# Designing a minibinder for a tick dehydrogenase

The target is dehydrogenase/reductase SDR family member 6 from hard ticks (Ixodidae), possibly just one domain of it. The binding site combines an exposed strand, a neighbouring helix and nearby loops.

Target sequence: MLQASVTDGAIVNVSSRAANDCLTGFSVYSACKAAVVSFTRCMAAELAKRHIRCNAVLPGLTETPPVLRMGDQRRNALCATIPVGRLASTREIAQVVAFLCSPESSYVVGAAWVVAGGKQ

Starting 63-residue minibinder: MLVLVNLKGNELIREVVEALLDEDPSVIVLVVEDSEEFDDLNRDVRELARRRGIRVRVVRYRR

Folding the sequences together gives this model.
């Protein structure tokens, strides 16, 4: 789509996921997730006839500077809640975003993908 | 044309830009939340894209 199509395009909404919302508060994470999903679906439906795909990525716990500053004990406790047993790398998240922007995902429209190592 | 909304961190955005550049796009548009790190991010992203000969625009969004 980026190079092989006329003026086609792709939008990826990357939702901030506050890793601690479920640990320290109730529903805020769920509300934010639901809002991103709904917004993405509406945008996708409105833009599809203009050949613009719109999708969302909702990353789980990812090795970013704030997470790396948590100290080992807290990070290990968080890793234990993740089915694959580790944090995502920033590269792993970036590859999903790039795939959703590429022509290889030409039929992916209005998706909201949780990319969290099995954690919901 | 690519439009990204990001709430965090120069390292994730840099990795996203590098991955997008491998797709050889005609243009990348990033929409990022304004932050103290914006000038550093903008400079880093422009340099990455310049090395590949790809146009990039970084648009600052405020809440």
């Amino acid at each position: 789509m980026l190079q092989a199509s006329v003026t086609d395009g792709a939008i990826v909404n990357v939702s901030s996921r506050a890793a601690n919302d479920c640990l320290t508060g109730f529903s805020v994470y769920s509300a934010c997730k639901a809002a991103v999903v709904s917004f993405t679906r509406c945008m996708a439906a409105e833009l599809a006839k203009r050949h613009i795909r719109c999708n969302a990525v909702l990353p789980g716990l990812t090795e970013t500077p704030p997470v790396l500053r948590m100290g080992d004990q807290r990070r290990n406790a968080l890793c234990a809640t993740i089915p694959v047993g580790r944090l995502a790398s920033t590269r792993e998240i970036a590859q999903v975003v790039a795939f959703l922007c590429s022509p290889e995902s030409s039929y992916v429209v209005g998706a909201a993908w949780v990319v969290a190592g099995g954690k919901q | 044309m690519l439009v990204l909304v990001n709430l965090k961190g120069n390292e994730l955005i840099r990795e996203v830009v590098e991955a997008l550049l491998d797709e050889d796009p005609s243009v990348i548009v990033l929409v990022v939340e304004d932050s103290e790190e914006f000038d550093d991010l903008n400079r880093d992203v422009r340099e990455l894209a310049r090395r590949r000969g790809i146009r990039v625009r970084v648009v600052r969004y405020r809440r």

Every structure and binding outcome here is a computer prediction, not a measurement. Each round makes substitutions in the binder's parent sequence, the best so far, and is judged against it. Only improvements are carried forward.

## Round 1

What happens with methionine in place of Val3, tyrosine of Val5, alanine of Val16 and methionine of Ala19? Val3 pairs with the target's Val12 backbone and touches its Ile11, while Val5 grazes that strand. Val16 meets the target's Ala94 and Val97, and Ala19 its Ala94.

The variant is a poorer predicted binder, with no reliable pose. Resizing four side chains at once may spoil the fit.

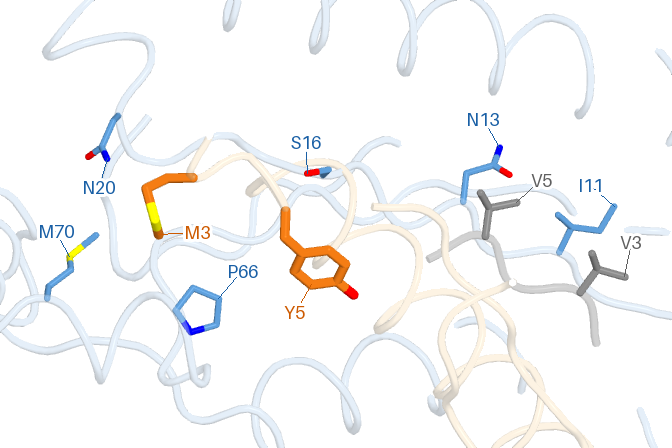
Methionine at 3 and tyrosine at 5 overlaid on the parent's pose near target Ile11 and Asn13, with old side chains gray, new ones orange and target residues blue. The close-ups each come from a single predicted structure, whose polar contacts are dashed; only those that persist from model to model count as bonds in the text.

## Round 2

How about phenylalanine in place of Met1, histidine of Glu15, glutamate of Ala19 and lysine of Pro25? Met1 hydrogen-bonds through its backbone to the target's Ala10. Glu15 touches the target's Thr90 and forms a salt bridge with its Arg91, Ala19 meets its Ala94, and Pro25 has no steady partner.

This is a poorer predicted binder, and the model cannot place it confidently. A charge facing the target's nonpolar Ala94 is one possible cause.

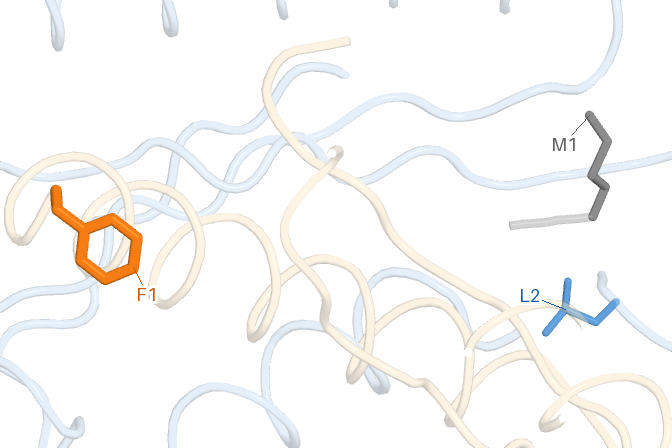
Phenylalanine at 1 overlaid on the parent's pose beside target Leu2.

## Round 3

Can histidine serve in place of Leu12, which rests against the target's Thr90 and Ile93?

A far poorer predicted binder results, without a dependable pose. This lone substitution suggests that the patch needs a greasy side chain and accommodates a polar ring badly.

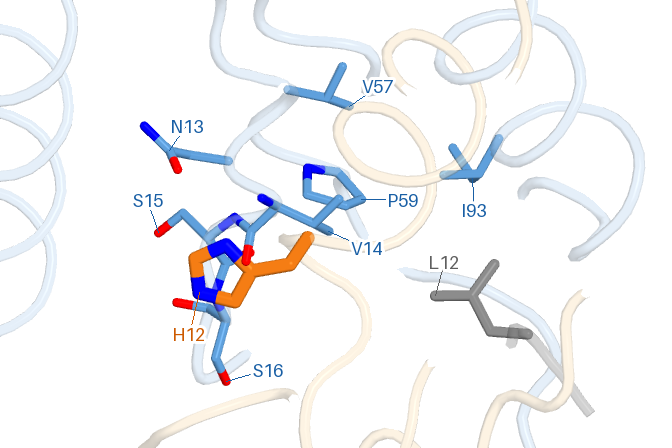
Histidine at 12 overlaid on the parent's pose near target Val14 and Ile93.

## Round 4

What follows from tyrosine in place of Met1, the backbone partner of the target's Ala10, and asparagine in place of Leu7, which brushes the target's Ser16?

The pair makes a far poorer predicted binder. With no trustworthy pose, the effects of added bulk and added polarity cannot be separated.

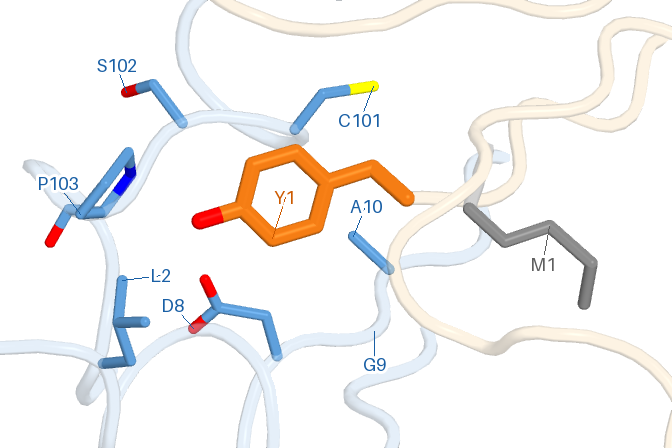
Tyrosine at 1 near target Asp8, Ala10 and Cys101.

## Round 5

Does serine in place of Val27, a second-strand residue with no lasting target contact, matter?

The variant is a comparable predicted binder and is not kept. Ser27 also stays clear of the target, which probably explains the tie, although Met1 gains contact with the target's Cys101.

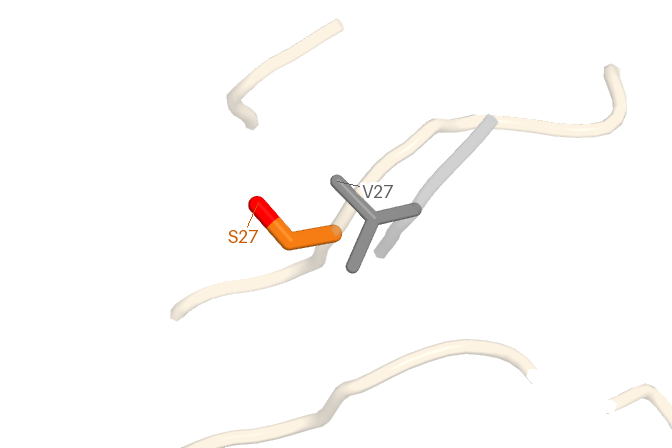
Serine at 27, with no target residue nearby.

## Round 6

What about leucine in place of Met1 and tyrosine of Pro25? Of the two, only Met1 holds the target, at its Ala10.

Together they give a poorer predicted binder with an uncertain pose. Every Met1 replacement so far has fared badly, but always alongside other substitutions.

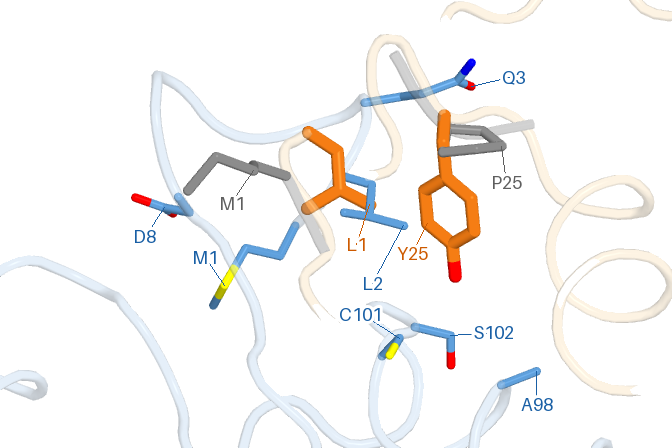
Leucine at 1 and tyrosine at 25 overlaid on the parent's pose near target Asp8, Ala98 and Cys101.

## Round 7

What does serine do in place of Arg63, the terminal residue, which has no steady target partner?

Predicted binding is essentially unchanged, and the parent sequence stays. Ser63 finds no partner either, so this charge seems dispensable.

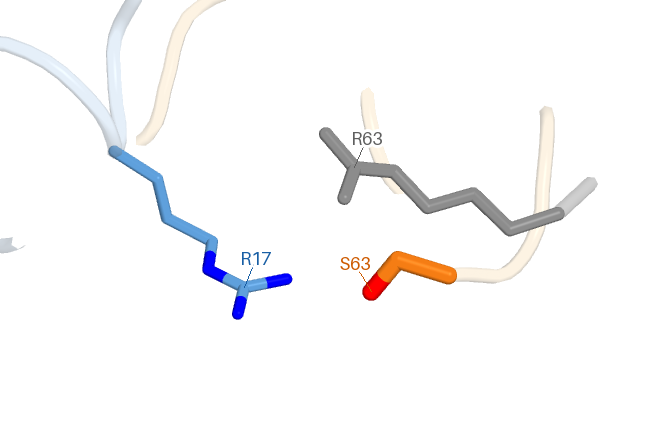
Serine at 63 near target Arg17.

## Round 8

How does the binder fare with arginine in place of Leu2, aspartate of Glu23 and methionine of Ser26? Leu2 lies against the target's Cys101, Glu23 meets its Ser102, and Ser26 skims its Gln3.

It becomes a poorer predicted binder with no settled pose. Arginine may suit the nonpolar contact badly, or the shorter aspartate may fall short of its partner.

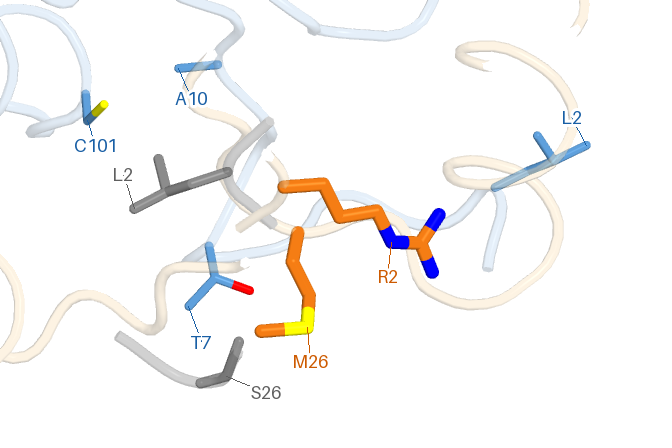
Arginine at 2 and methionine at 26, with target Thr7, Ala10 and Cys101.

## Round 9

What comes of proline in place of Leu2, which touches the target's Cys101, and glycine in place of Lys8, which grazes its Ser16?

This is a better predicted binder and becomes the parent sequence. Pro2 now makes the backbone hydrogen bond to the target's Ala10, while Gly8 has no steady contact. Met1 gains the target's Asp8 and Gly9, and Asn6 its Asn13. Glu15 loses its salt bridge, and Val16 loses the target's Val97.

The binder's strand appears to slide by one residue into a more favorable pairing. Proline's rigidity, glycine's flexibility or both could encourage that.

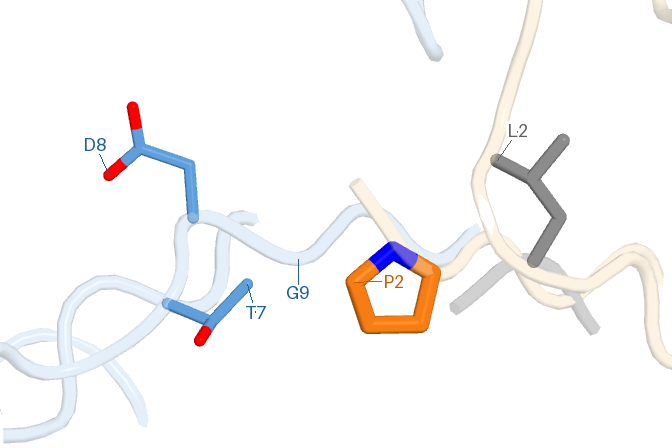
Proline at 2 near target Thr7, Asp8 and Gly9, with the two binders superimposed.

## Round 10

What is the effect of proline in place of Glu15, which touches the target's Thr90 and Arg91?

Again the result is a better predicted binder, and it is carried forward. Pro15 retains only the Thr90 contact. Proline is often tolerated in a helix's first turn, and its compact ring may fit here better than a long polar side chain.

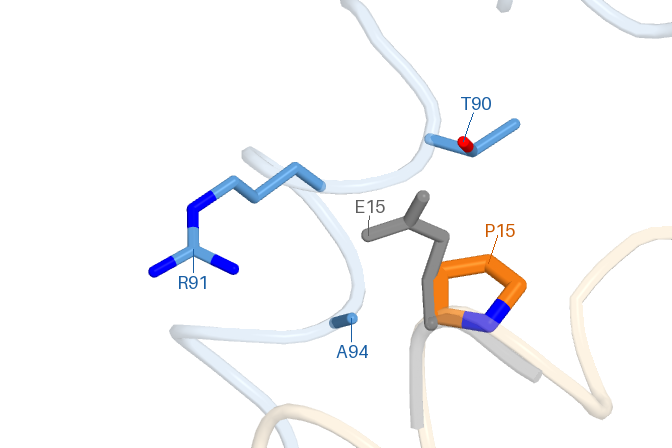
Proline at 15 beside target Thr90, Arg91 and Ala94.

## Round 11

What happens with arginine in place of both Pro2 and Glu11, threonine of Val3 and aspartate of Glu23? Pro2 bonds to the target's Ala10, Glu11 meets its Thr64 and Pro65, Val3 now touches its Cys101, and Glu23 its Ser102.

The combination is a far poorer predicted binder and lacks a credible pose. Losing proline could upset the strand pairing, though the charge reversal at 11 and the other substitutions may contribute.

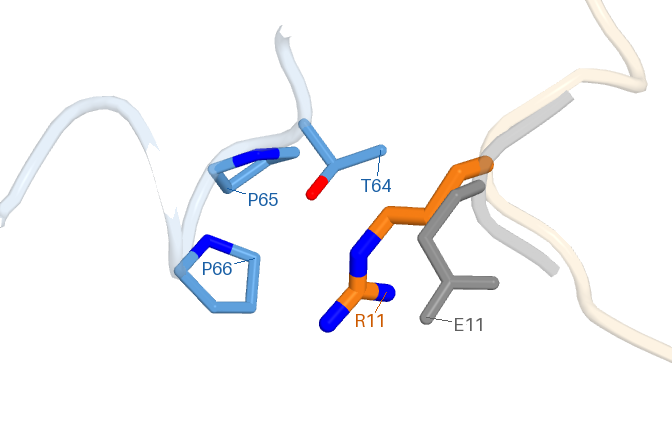
Arginine at 11 near target Thr64, Pro65 and Pro66.

## Round 12

Does arginine in place of Glu47, on the second helix and out of contact with the target, make a difference?

The variant is neither a better nor a poorer predicted binder, and is set aside. Arg47 is probably too remote for its reversed charge to matter.

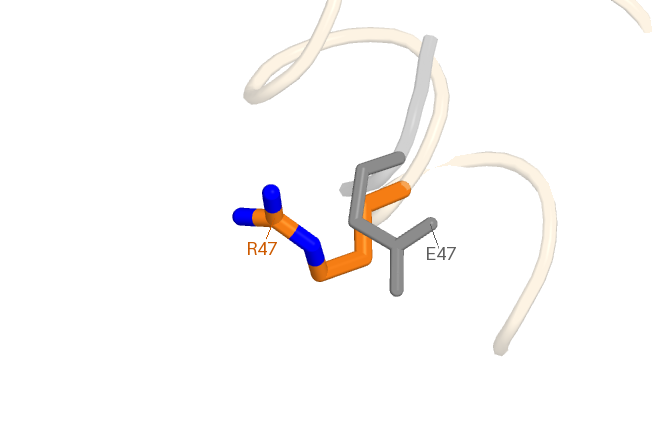
Arginine at 47, with no target residue nearby.

## Round 13

How about tyrosine in place of Val3, valine of Leu4 and glutamine of Glu23? Val3 and Glu23 meet the target's Cys101 and Ser102, respectively. Leu4 touches the target's Ile11 and forms backbone hydrogen bonds with its Ala10 and Val12.

These yield a poorer predicted binder. All three positions keep their partners, and Gln23 adds a hydrogen bond to the target's Ala98 backbone. However, Ala19 loses the target's Ala94 and Met1 its Thr7, so the bulky tyrosine may be nudging the binder aside.

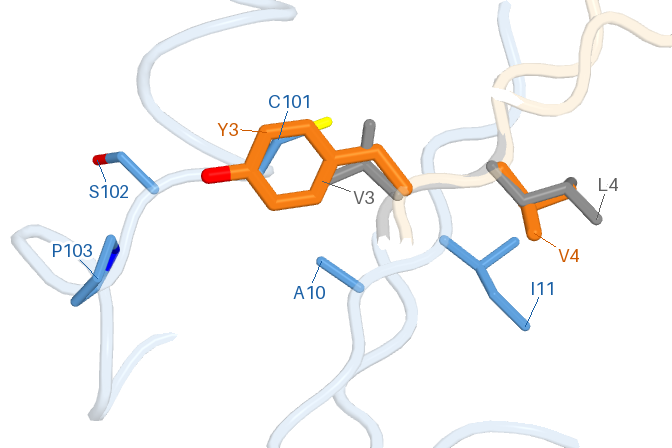
Tyrosine at 3 and valine at 4 near target Ala10, Ile11 and Cys101.

## Round 14

What about tyrosine in place of both Pro2 and Val3, and valine of Ala19? Their target partners are Ala10, Cys101 and Ala94, respectively.

The design is a far poorer predicted binder. Tyr2 adds a backbone bond to the target's Asp8, Tyr3 keeps its partner, and Val19 trades the target's Ala94 for its Arg91, Gln95 and Ala98. Met1 and Leu7 lose contacts. Larger side chains may reach more residues while seating the binder less well.

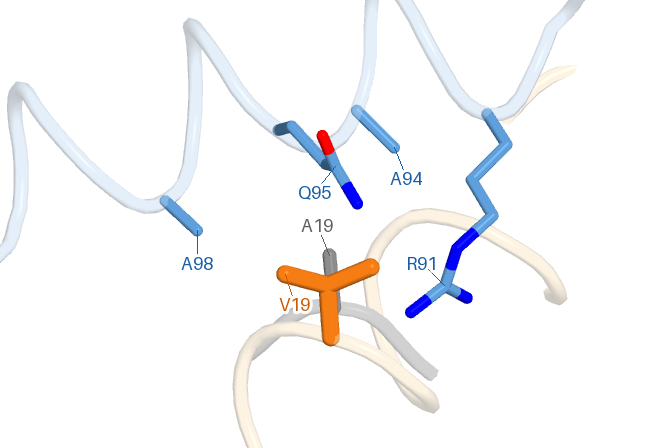
Valine at 19 among target Arg91, Ala94, Gln95 and Ala98.

## Round 15

What follows from isoleucine in place of Leu4, leucine of Val5 and glutamine of Pro15? Leu4 pairs with the target's strand, Val5 rests on its Val97, and Pro15 on its Thr90.

Out comes a far poorer predicted binder. Ile4 preserves the pairing and Gln15 adds the target's Arg91, but Leu5 only grazes its neighbours and Ala19 loses the target's Ala94. Looser packing and the loss of proline are both plausible causes.

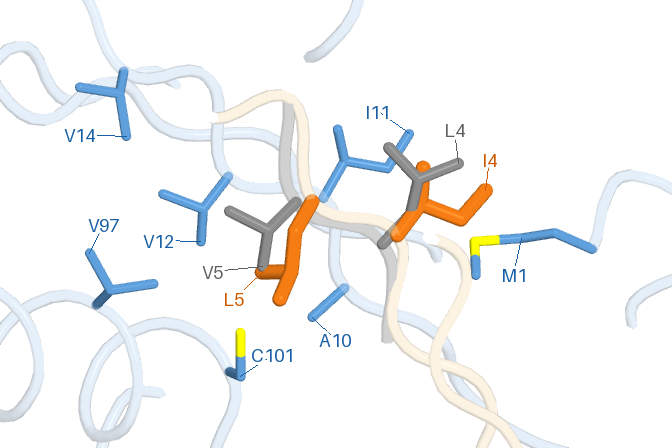
Isoleucine at 4 and leucine at 5 near target Ile11, Val12 and Val97.

## Round 16

How does the binder respond to aspartate in place of Glu11, glutamate of Pro15 and glycine of Ala19? Glu11 touches the target's Thr64 and Pro65, Pro15 its Thr90, and Ala19 its Ala94.

It is a far poorer predicted binder. Asp11 keeps both partners and Glu15 regains the target's Arg91, while Gly19 merely brushes its Ala98. Undoing round 10 probably hurts, and glycine both removes a packing methyl group and tends to destabilize helices.

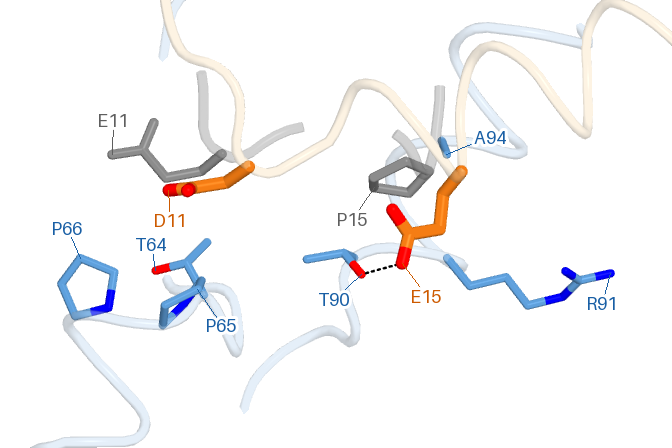
Aspartate at 11 and glutamate at 15 near target Thr64, Pro65, Thr90 and Arg91.

## Round 17

What comes of valine in place of Asn10, aspartate of Glu11 and glutamate of Asp44? Only Glu11 contacts the target, at its Thr64 and Pro65.

This set makes a better predicted binder, the next parent sequence. Asp11 holds the same partners, Val10 and Glu44 have none, and Leu7 loses the target's Val14. The contacts do not explain the gain, but aspartate at 11 now looks an unlikely culprit for round 16.

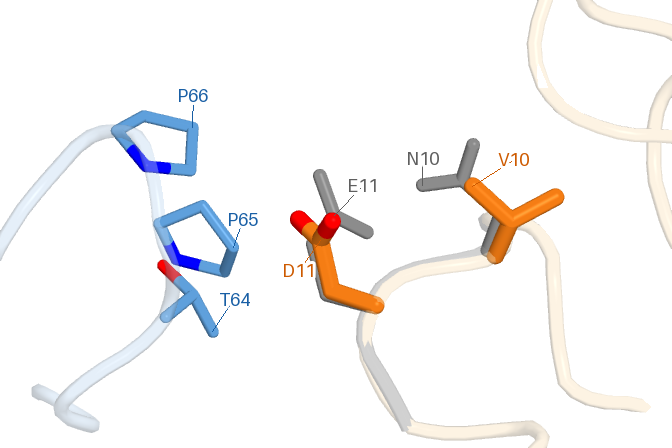
Valine at 10 and aspartate at 11 near target Thr64, Pro65 and Pro66.

## Round 18

What happens with serine in place of both Gly9 and Arg63, alanine of Ile13 and arginine of Asp24? None of these has a steady target contact.

The variant is a better predicted binder, and all four substitutions are kept. The new residues also lack target partners, so any effect is presumably indirect, perhaps on the binder's fold. Ser63 alone made no difference in round 7.

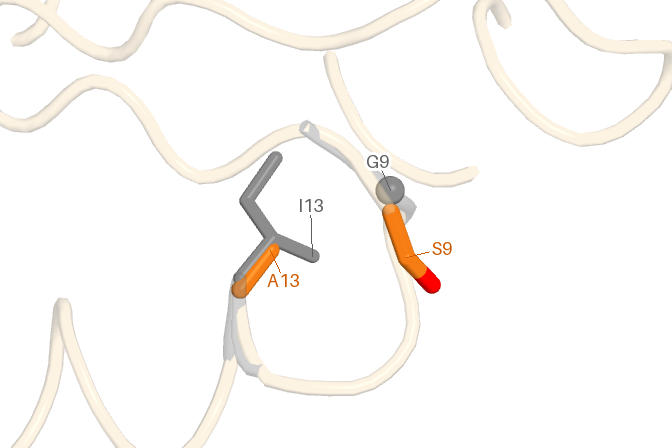
Serine at 9 and alanine at 13, with no target residue nearby.

## Round 19

Can phenylalanine serve in place of Leu20, which nestles against the target's Ala98 and Cys101?

This single substitution gives a far poorer predicted binder. Phe20 keeps both partners, while Val16 gains the target's Val97 and Met1 loses its Ser102. The ring is probably too large or rigid for this spot and shifts the binder.

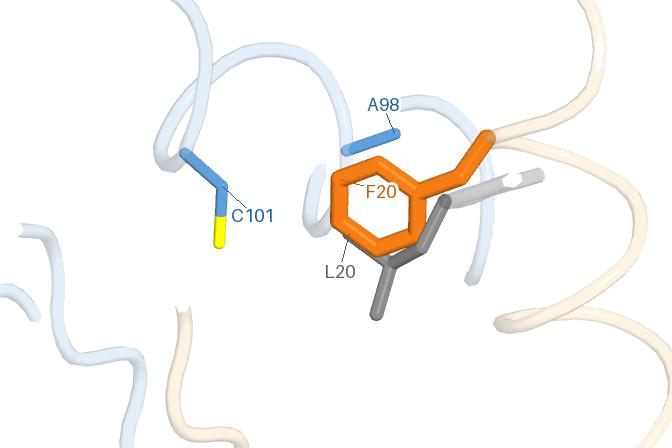
Phenylalanine at 20 beside target Ala98 and Cys101.

## What the target wants

The best design comes from round 18. It has a confidently modelled interface and is a far better predicted binder than the starting design.

Final sequence: MPVLVNLGSVDLARPVVEALLDERPSVIVLVVEDSEEFDDLNREVRELARRRGIRVRVVRYRS

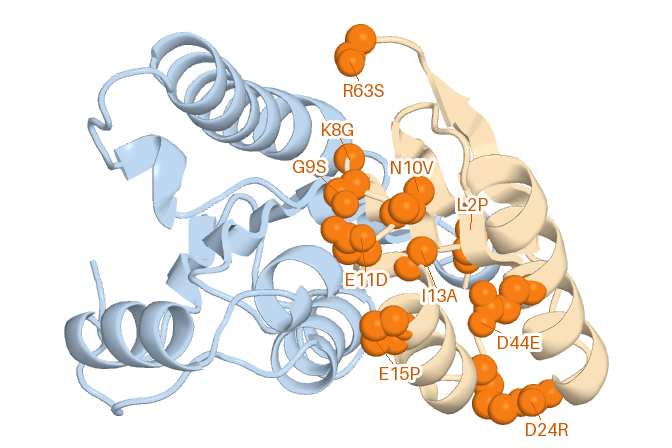
The final complex, with the target pale blue, the binder pale orange and side chains that differ from the start as orange spheres.

The predictions favor a binder strand paired with the target's exposed strand. Pro2, Leu4 and Asn6 make backbone hydrogen bonds to the target's Ala10, Val12 and Val14. Small nonpolar side chains at binder positions 3 and 5 meet the target's Cys101 and Val97.

Along the binder's first helix, they favor aliphatic side chains of closely matched size: Leu12 against the target's Thr90 and Ile93, Pro15 against its Thr90, Val16 and Ala19 against its Ala94, and Leu20 against its Ala98 and Cys101. Acidic residues suit the edges, with Asp11 beside the target's Thr64 and Pro65, and Glu23 beside its Ser102.

The clearest things to avoid are histidine at binder position 12, phenylalanine at 20 and a return to glutamate at 15, each supported by a single-substitution comparison. Bulky residues at 2, 3 and 19 also look unfavorable, though they were only tried in combinations. Throughout, the predictions appear to reward snug fit more than extra contacts.